Biochemist: The target is the phospholipid transport system transporter-binding protein from Thalassotalea.

Its sequence: MTVKITMNDDGIALAGELTQATITQALEKQSVRFFEQKNVTIDLAGIVKVDTAGLAWLLTLVELASSQSSKVCFTHLSTELQNLVKLSAVDSFLPSH

The starting nanobody, numbered sequentially: QVKLQESGGGLVQPGGSLRLSCASSVPLRGIFIMGWYRQAPGKQRELVAGIFRSGLPSYADSVKGRFTISRDDAKNTVFLQMNSLTTEDTAVYYCNAFLLEDGALYRYWGQGTQVTVSS

Structural biologist: Every structure and outcome here comes from a prediction model, with nothing measured in a lab.

Biochemist: What do p.Phe52Asp and p.Ser54Lys do together in the binder's CDR2?

Structural biologist: They make it far less likely to bind, by the model. Phe52 rests against target Val62, Glu63 and Phe93, while Ser54's backbone hydrogen-bonds to Glu63. The candidate has no reliable pose. Burying a charge in place of a ring is probably costly, but neither swap is isolated.

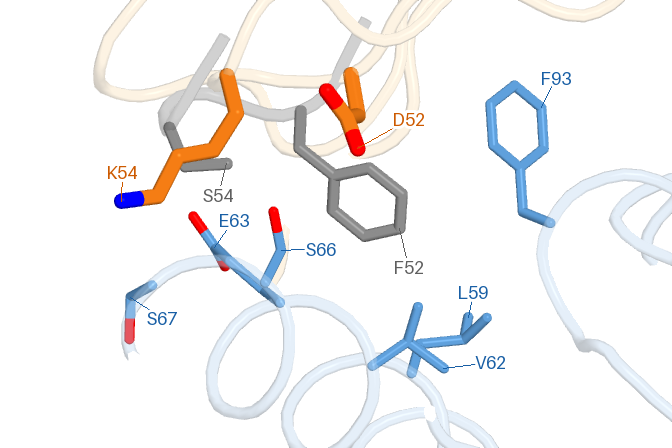
The p.Phe52Asp and p.Ser54Lys swaps near target Val62, Glu63 and Phe93, with old side chains gray, new ones orange and target residues blue. In every panel, a dashed line is a polar contact in that particular model; the text goes by what most predictions agree on, which may be fewer bonds.

Biochemist: What about p.Leu56Tyr, also in CDR2?

Structural biologist: Predicted stability is about the same, so the starting design remains the running best. Both side chains lie against target Ser66, and the ring finds no additional partner.

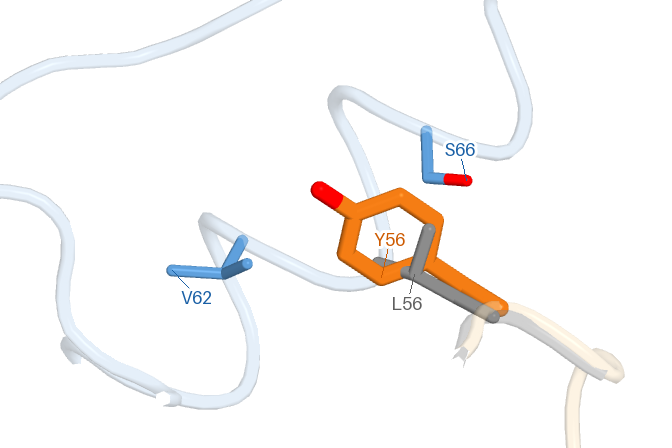
The p.Leu56Tyr swap beside target Val62 and Ser66.

Biochemist: And p.Gly50Asp in that loop?

Structural biologist: It is predicted to destabilize the complex greatly. Gly50 just grazes target Phe93, and with aspartate the binder cannot be placed confidently. There may be too little room for a side chain beside that ring.

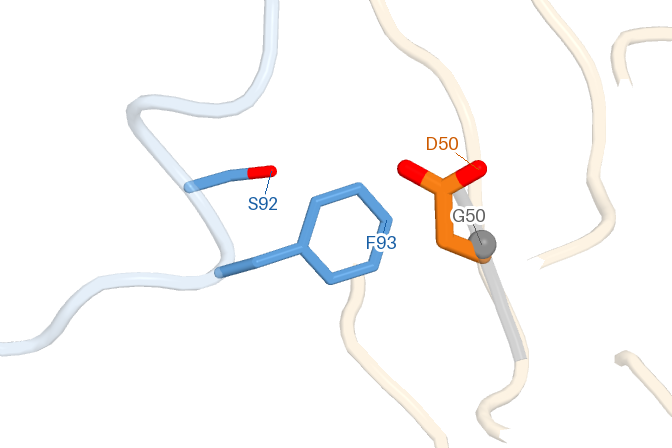
The p.Gly50Asp swap beside target Ser92 and Phe93.

Biochemist: How does p.Leu56Phe fare with p.Leu100Pro in CDR3?

Structural biologist: By the model, this candidate is much less likely to bind. Beforehand, Leu56 meets target Ser66 and Leu100 brushes target Ala56 and Thr60; afterward, no dependable pose emerges. Since position 56 tolerates tyrosine, I suspect proline distorts CDR3, though the pair cannot establish that.

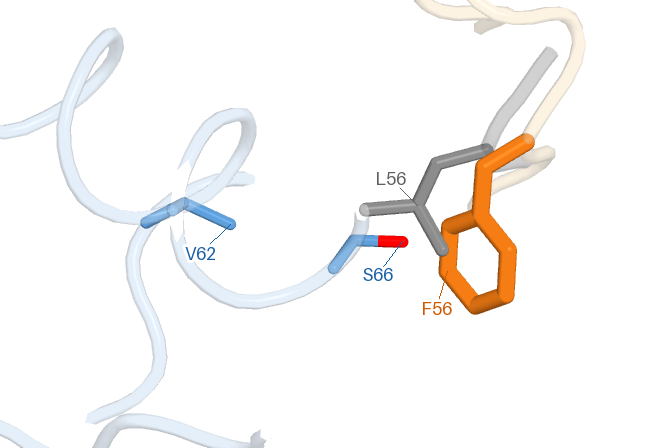
The p.Leu56Phe swap overlaid on the earlier pose, near target Val62 and Ser66.

Biochemist: What happens with p.Phe98Leu in CDR3?

Structural biologist: It is predicted to stabilize the complex and joins the running best. Phenylalanine presses against target Val90, whereas leucine hardly reaches it. A smaller hydrophobic side chain might relieve crowding, but the contacts alone don't explain the gain.

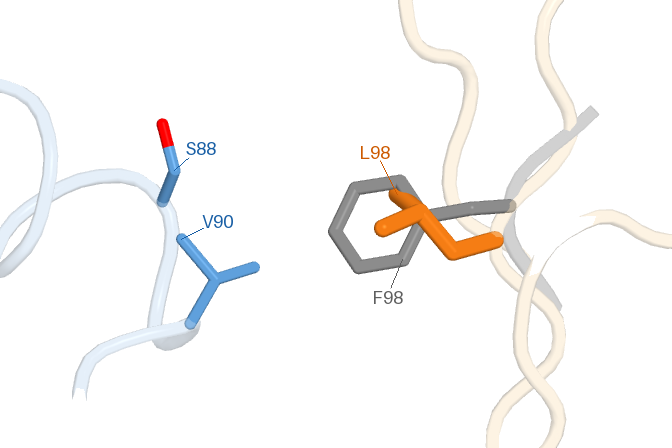
The p.Phe98Leu swap near target Ser88 and Val90.

Biochemist: On that background, what about p.Ile51Leu in CDR2 with p.Gly103Asp in CDR3?

Structural biologist: Binding is less likely, by the model, so neither stays. Position 51 only skims target Phe93 either way. Asp103 settles against target Ala53 but also approaches target Glu28, and binder Phe32 loses contact with target Glu63. Repulsion between Asp103 and Glu28 plausibly contributes.

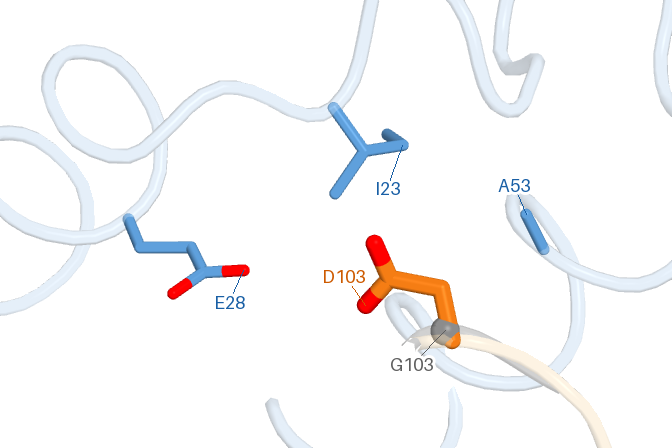
The p.Gly103Asp swap among target Ile23, Glu28 and Ala53.

Biochemist: What does p.Gly50Leu do in CDR2?

Structural biologist: It strongly destabilizes the modelled complex. Glycine's light touch on target Phe93 gives way to no trustworthy pose at all. With both charged and hydrophobic replacements faring badly, this position probably needs glycine's small size or backbone freedom.

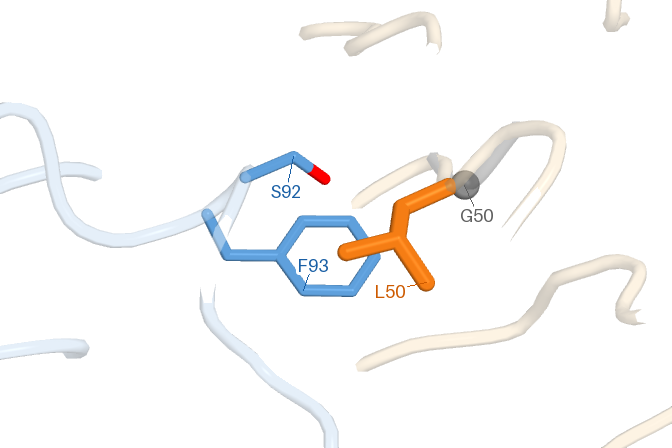
The p.Gly50Leu swap overlaid on the earlier pose, near target Ser92 and Phe93.

Biochemist: And the CDR2 pair p.Phe52Tyr and p.Arg53Lys?

Structural biologist: That candidate is far less likely to bind, by the model. Tyr52 keeps the contacts with target Val62, Glu63 and Phe93, adding a hydrogen bond to Phe93's backbone. But Lys53 loses arginine's salt bridge to Glu63, and binder Phe32 also leaves that glutamate. The missing bridge is a reasonable suspect, although tyrosine could share the blame.

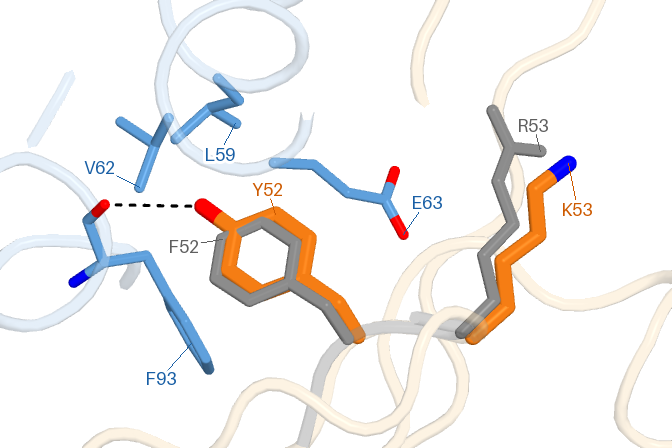
The p.Phe52Tyr and p.Arg53Lys swaps near target Val62, Glu63 and Phe93.

Biochemist: How about p.Arg107Gln in CDR3?

Structural biologist: It is predicted to destabilize the complex, so arginine stays. Both residues hydrogen-bond to the backbone of target Ser88. The swap removes a positive charge, but the contacts offer no explanation for the decline.

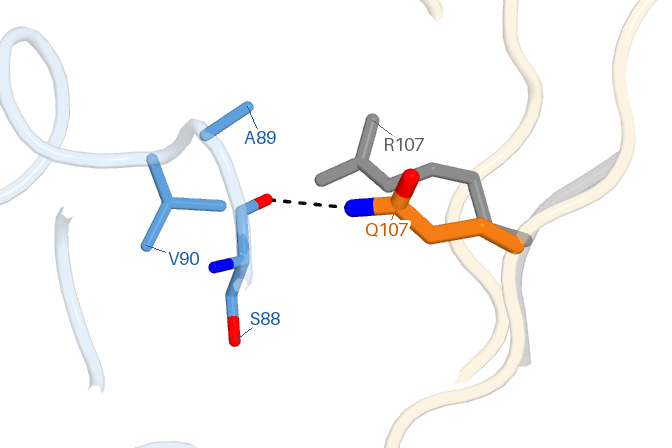
The p.Arg107Gln swap beside target Ser88, Ala89 and Val90.

Biochemist: In CDR1, what comes of p.Phe32Asn?

Structural biologist: The candidate is more likely to bind, by the model, and becomes the running best. Phenylalanine lies across target Leu59, Thr60 and Glu63; asparagine instead hydrogen-bonds to Glu63, whose charge may suit an amide better.

Other binder residues shift too. Ser54 trades packing against target Glu63 for a hydrogen bond to target Ser66, Leu47 moves from target Ser92 to Val90, and Leu100 gains contact with target Ala56. The benefit may come from this wider resettling.

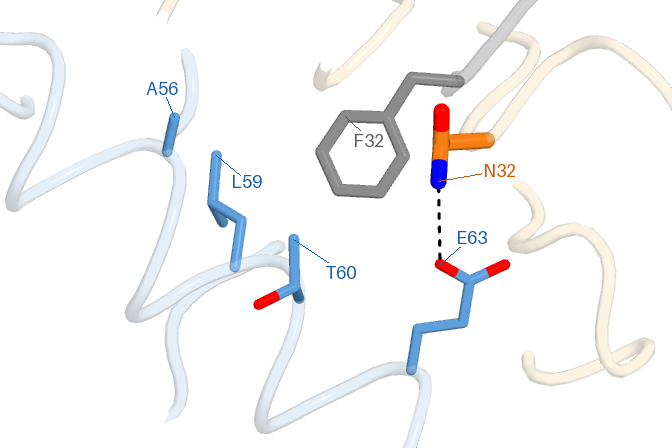
The p.Phe32Asn swap near target Leu59, Thr60 and Glu63.

Biochemist: What about p.Gly103Leu with p.Arg107Leu in CDR3?

Structural biologist: Together they are predicted to destabilize the complex severely. Unlike glycine, Leu103 nestles against target Ile23, Ala53 and Trp57, but Leu107's side chain cannot hydrogen-bond to target Ser88. Binder Tyr37 and Leu47 lose packing against target Ala89 and Val90, and binder Ser58 loses a hydrogen bond to target Ser92. Those losses seem to outweigh the new hydrophobic contacts.

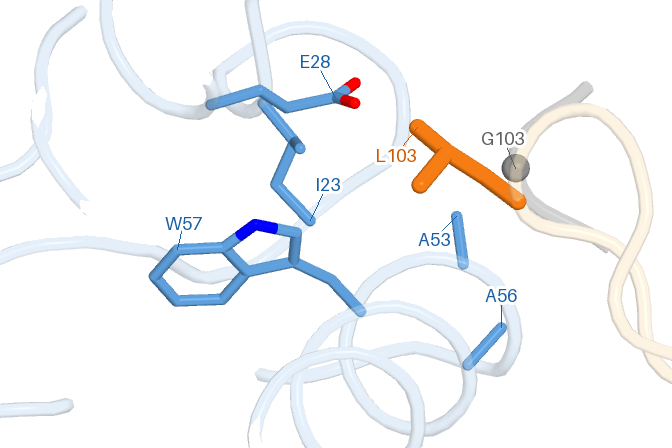
The p.Gly103Leu swap among target Ile23, Ala53 and Trp57.

Biochemist: And p.Leu100Ile with p.Arg107His, in the same loop?

Structural biologist: The pair is predicted to stabilize the complex, and both carry forward. Ile100 keeps target Ala56 and Thr60 but gives up Leu59, while His107 preserves the bond to target Ser88's backbone.

Binder Gly103 gains a backbone-to-backbone hydrogen bond with target Ala53, and binder Leu105 and Leu47 reach target Thr52 and Ser92, respectively. Binder Asn32 loses its bond to target Glu63, and binder Ser58 its packing against Ser92. CDR3 may sit more snugly, but neither swap can take the credit alone.

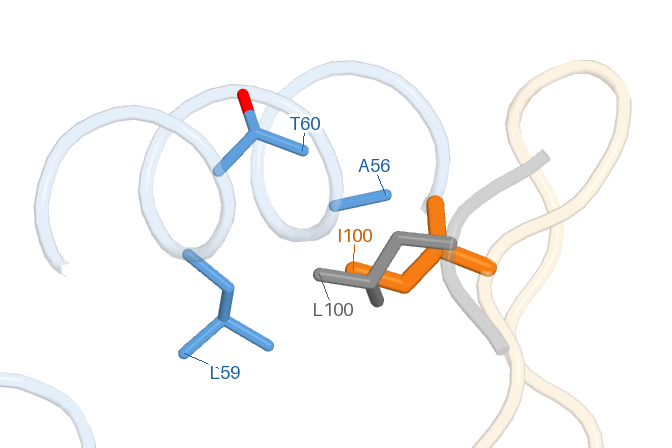
The p.Leu100Ile swap beside target Ala56, Leu59 and Thr60.

Biochemist: What does p.Gly103Gln do from there?

Structural biologist: By the model, binding is about equally likely, so glycine stays. Gln103 replaces the bond to target Ala53 with bonds to the backbones of target Gln20 and Ile23, and leans on Gln20 and Ala53. Binder Asn32 regains its bond to target Glu63, while binder Leu105 loses target Thr52. The exchanges appear to cancel.

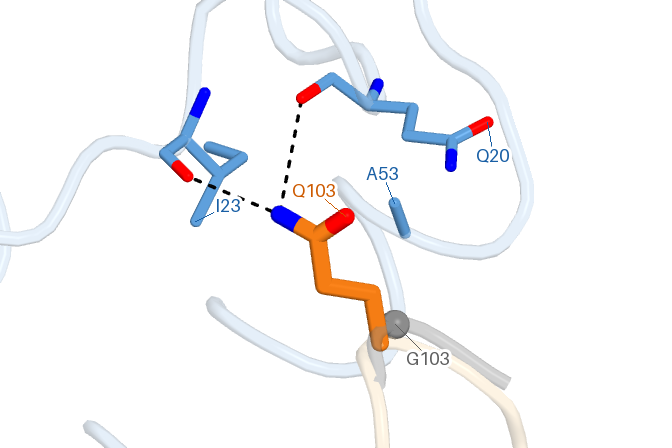
The p.Gly103Gln swap among target Gln20, Ile23 and Ala53.

Biochemist: And nearby p.Leu105Trp?

Structural biologist: A large destabilization is predicted. Leucine covers target Thr52, Leu55, Ala56 and Leu59. Tryptophan gives up Thr52 and extends to target Ser88 and Val90, while binder Gly103 loses its backbone bond to target Ala53. The bulky ring may push the loop out of position.

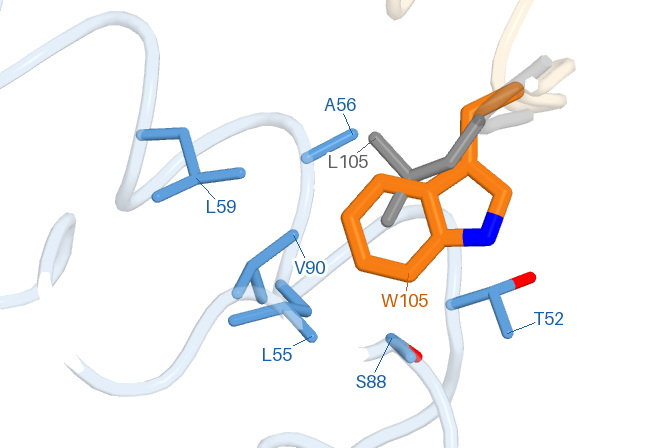
The p.Leu105Trp swap near target Thr52, Leu55, Leu59 and Val90.

Biochemist: How do p.Ile33Val in CDR1 and p.Leu56Ser in CDR2 fare?

Structural biologist: They leave the candidate much less likely to bind, by the model. Val33 still meets target Phe93, now joined by binder Leu98, but Ser56 scarcely reaches target Ser66 and binder Ser58 loses a hydrogen bond to target Ser92. Shortening both side chains may loosen the fit, though their separate effects are unknown.

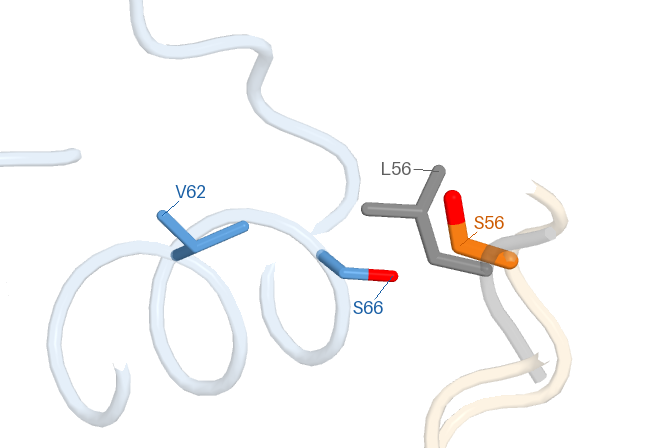
The p.Leu56Ser swap beside target Val62 and Ser66.

Biochemist: What about p.Asn32Gly in CDR1?

Structural biologist: It is predicted to destabilize the complex. In the running best, Asn32 only grazes target Glu63, as does glycine, so the contacts don't account for it. Added loop flexibility is one possibility.

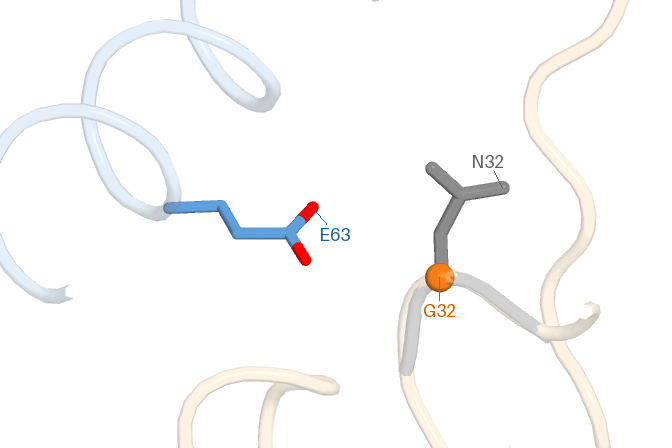
The p.Asn32Gly swap beside target Glu63.

Biochemist: And p.Ser54Tyr in CDR2?

Structural biologist: The model makes that candidate less likely to bind. Serine hydrogen-bonds to target Ser66, whereas tyrosine lies against target Glu63 and Ser67. Binder Asn32 recovers its bond to Glu63, but binder Ile100 and Leu105 lose target Ala56 and Thr52, respectively. A small polar side chain seems to fit better.

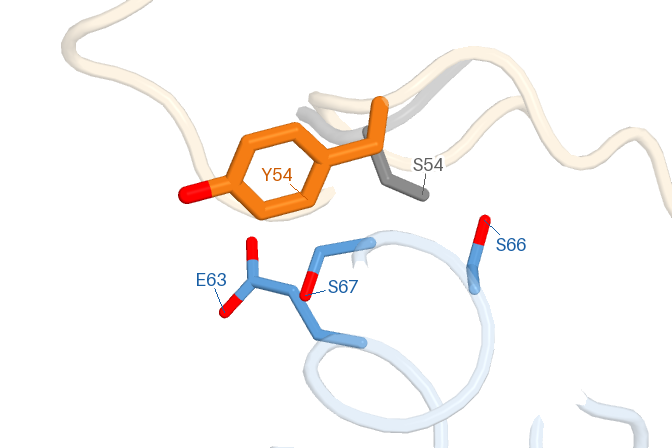
The p.Ser54Tyr swap near target Glu63, Ser66 and Ser67.

Biochemist: Which design is best overall?

Structural biologist: The one carrying p.Phe32Asn, p.Phe98Leu, p.Leu100Ile and p.Arg107His. By the model, it is far more likely to bind than the starting nanobody, and its interface is confidently predicted.

Its sequence: QVKLQESGGGLVQPGGSLRLSCASSVPLRGINIMGWYRQAPGKQRELVAGIFRSGLPSYADSVKGRFTISRDDAKNTVFLQMNSLTTEDTAVYYCNALLIEDGALYHYWGQGTQVTVSS

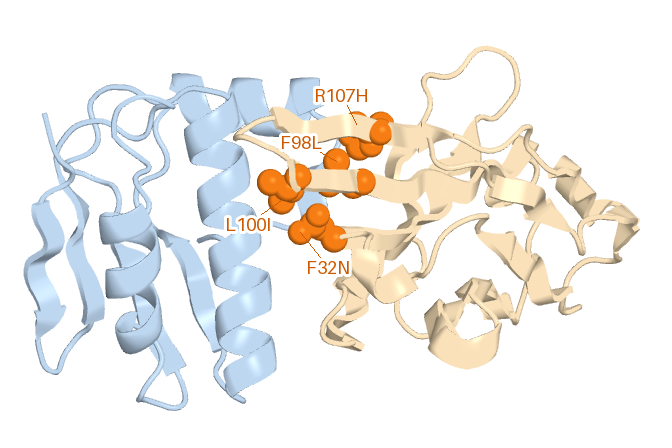
The whole final complex, with the target pale blue, the binder pale orange and side chains that differ from the start as orange spheres.

Biochemist: So what does this target want from a binder?

Structural biologist: The predictions favor hydrophobic cover on two patches. Binder Ile33, Leu47 and Phe52 surround target Phe93, while medium-sized aliphatic residues, binder Ile100 and Leu105, follow the target helix from Thr52 to Thr60.

Polar contacts complete the fit. Binder Arg53 forms a salt bridge with target Glu63, and binder Ser54 hydrogen-bonds to target Ser66, with leucine or tyrosine alongside at binder position 56. Binder Tyr37, Ser58, Gly103 and His107 bond to the target backbone at Ala89, Ser92, Ala53 and Ser88, respectively.

In the binder, the predictions also favor Asn32, Gly50 and Leu98, and disfavor large rings at 54 and 105 and glutamine at 107. Paired swaps argue, less directly, against disturbing Phe52 and Arg53, shortening 33 and 56 together, or placing proline at 100, an acid at 103 or leucine at 107. New contacts tend not to help when they displace existing ones.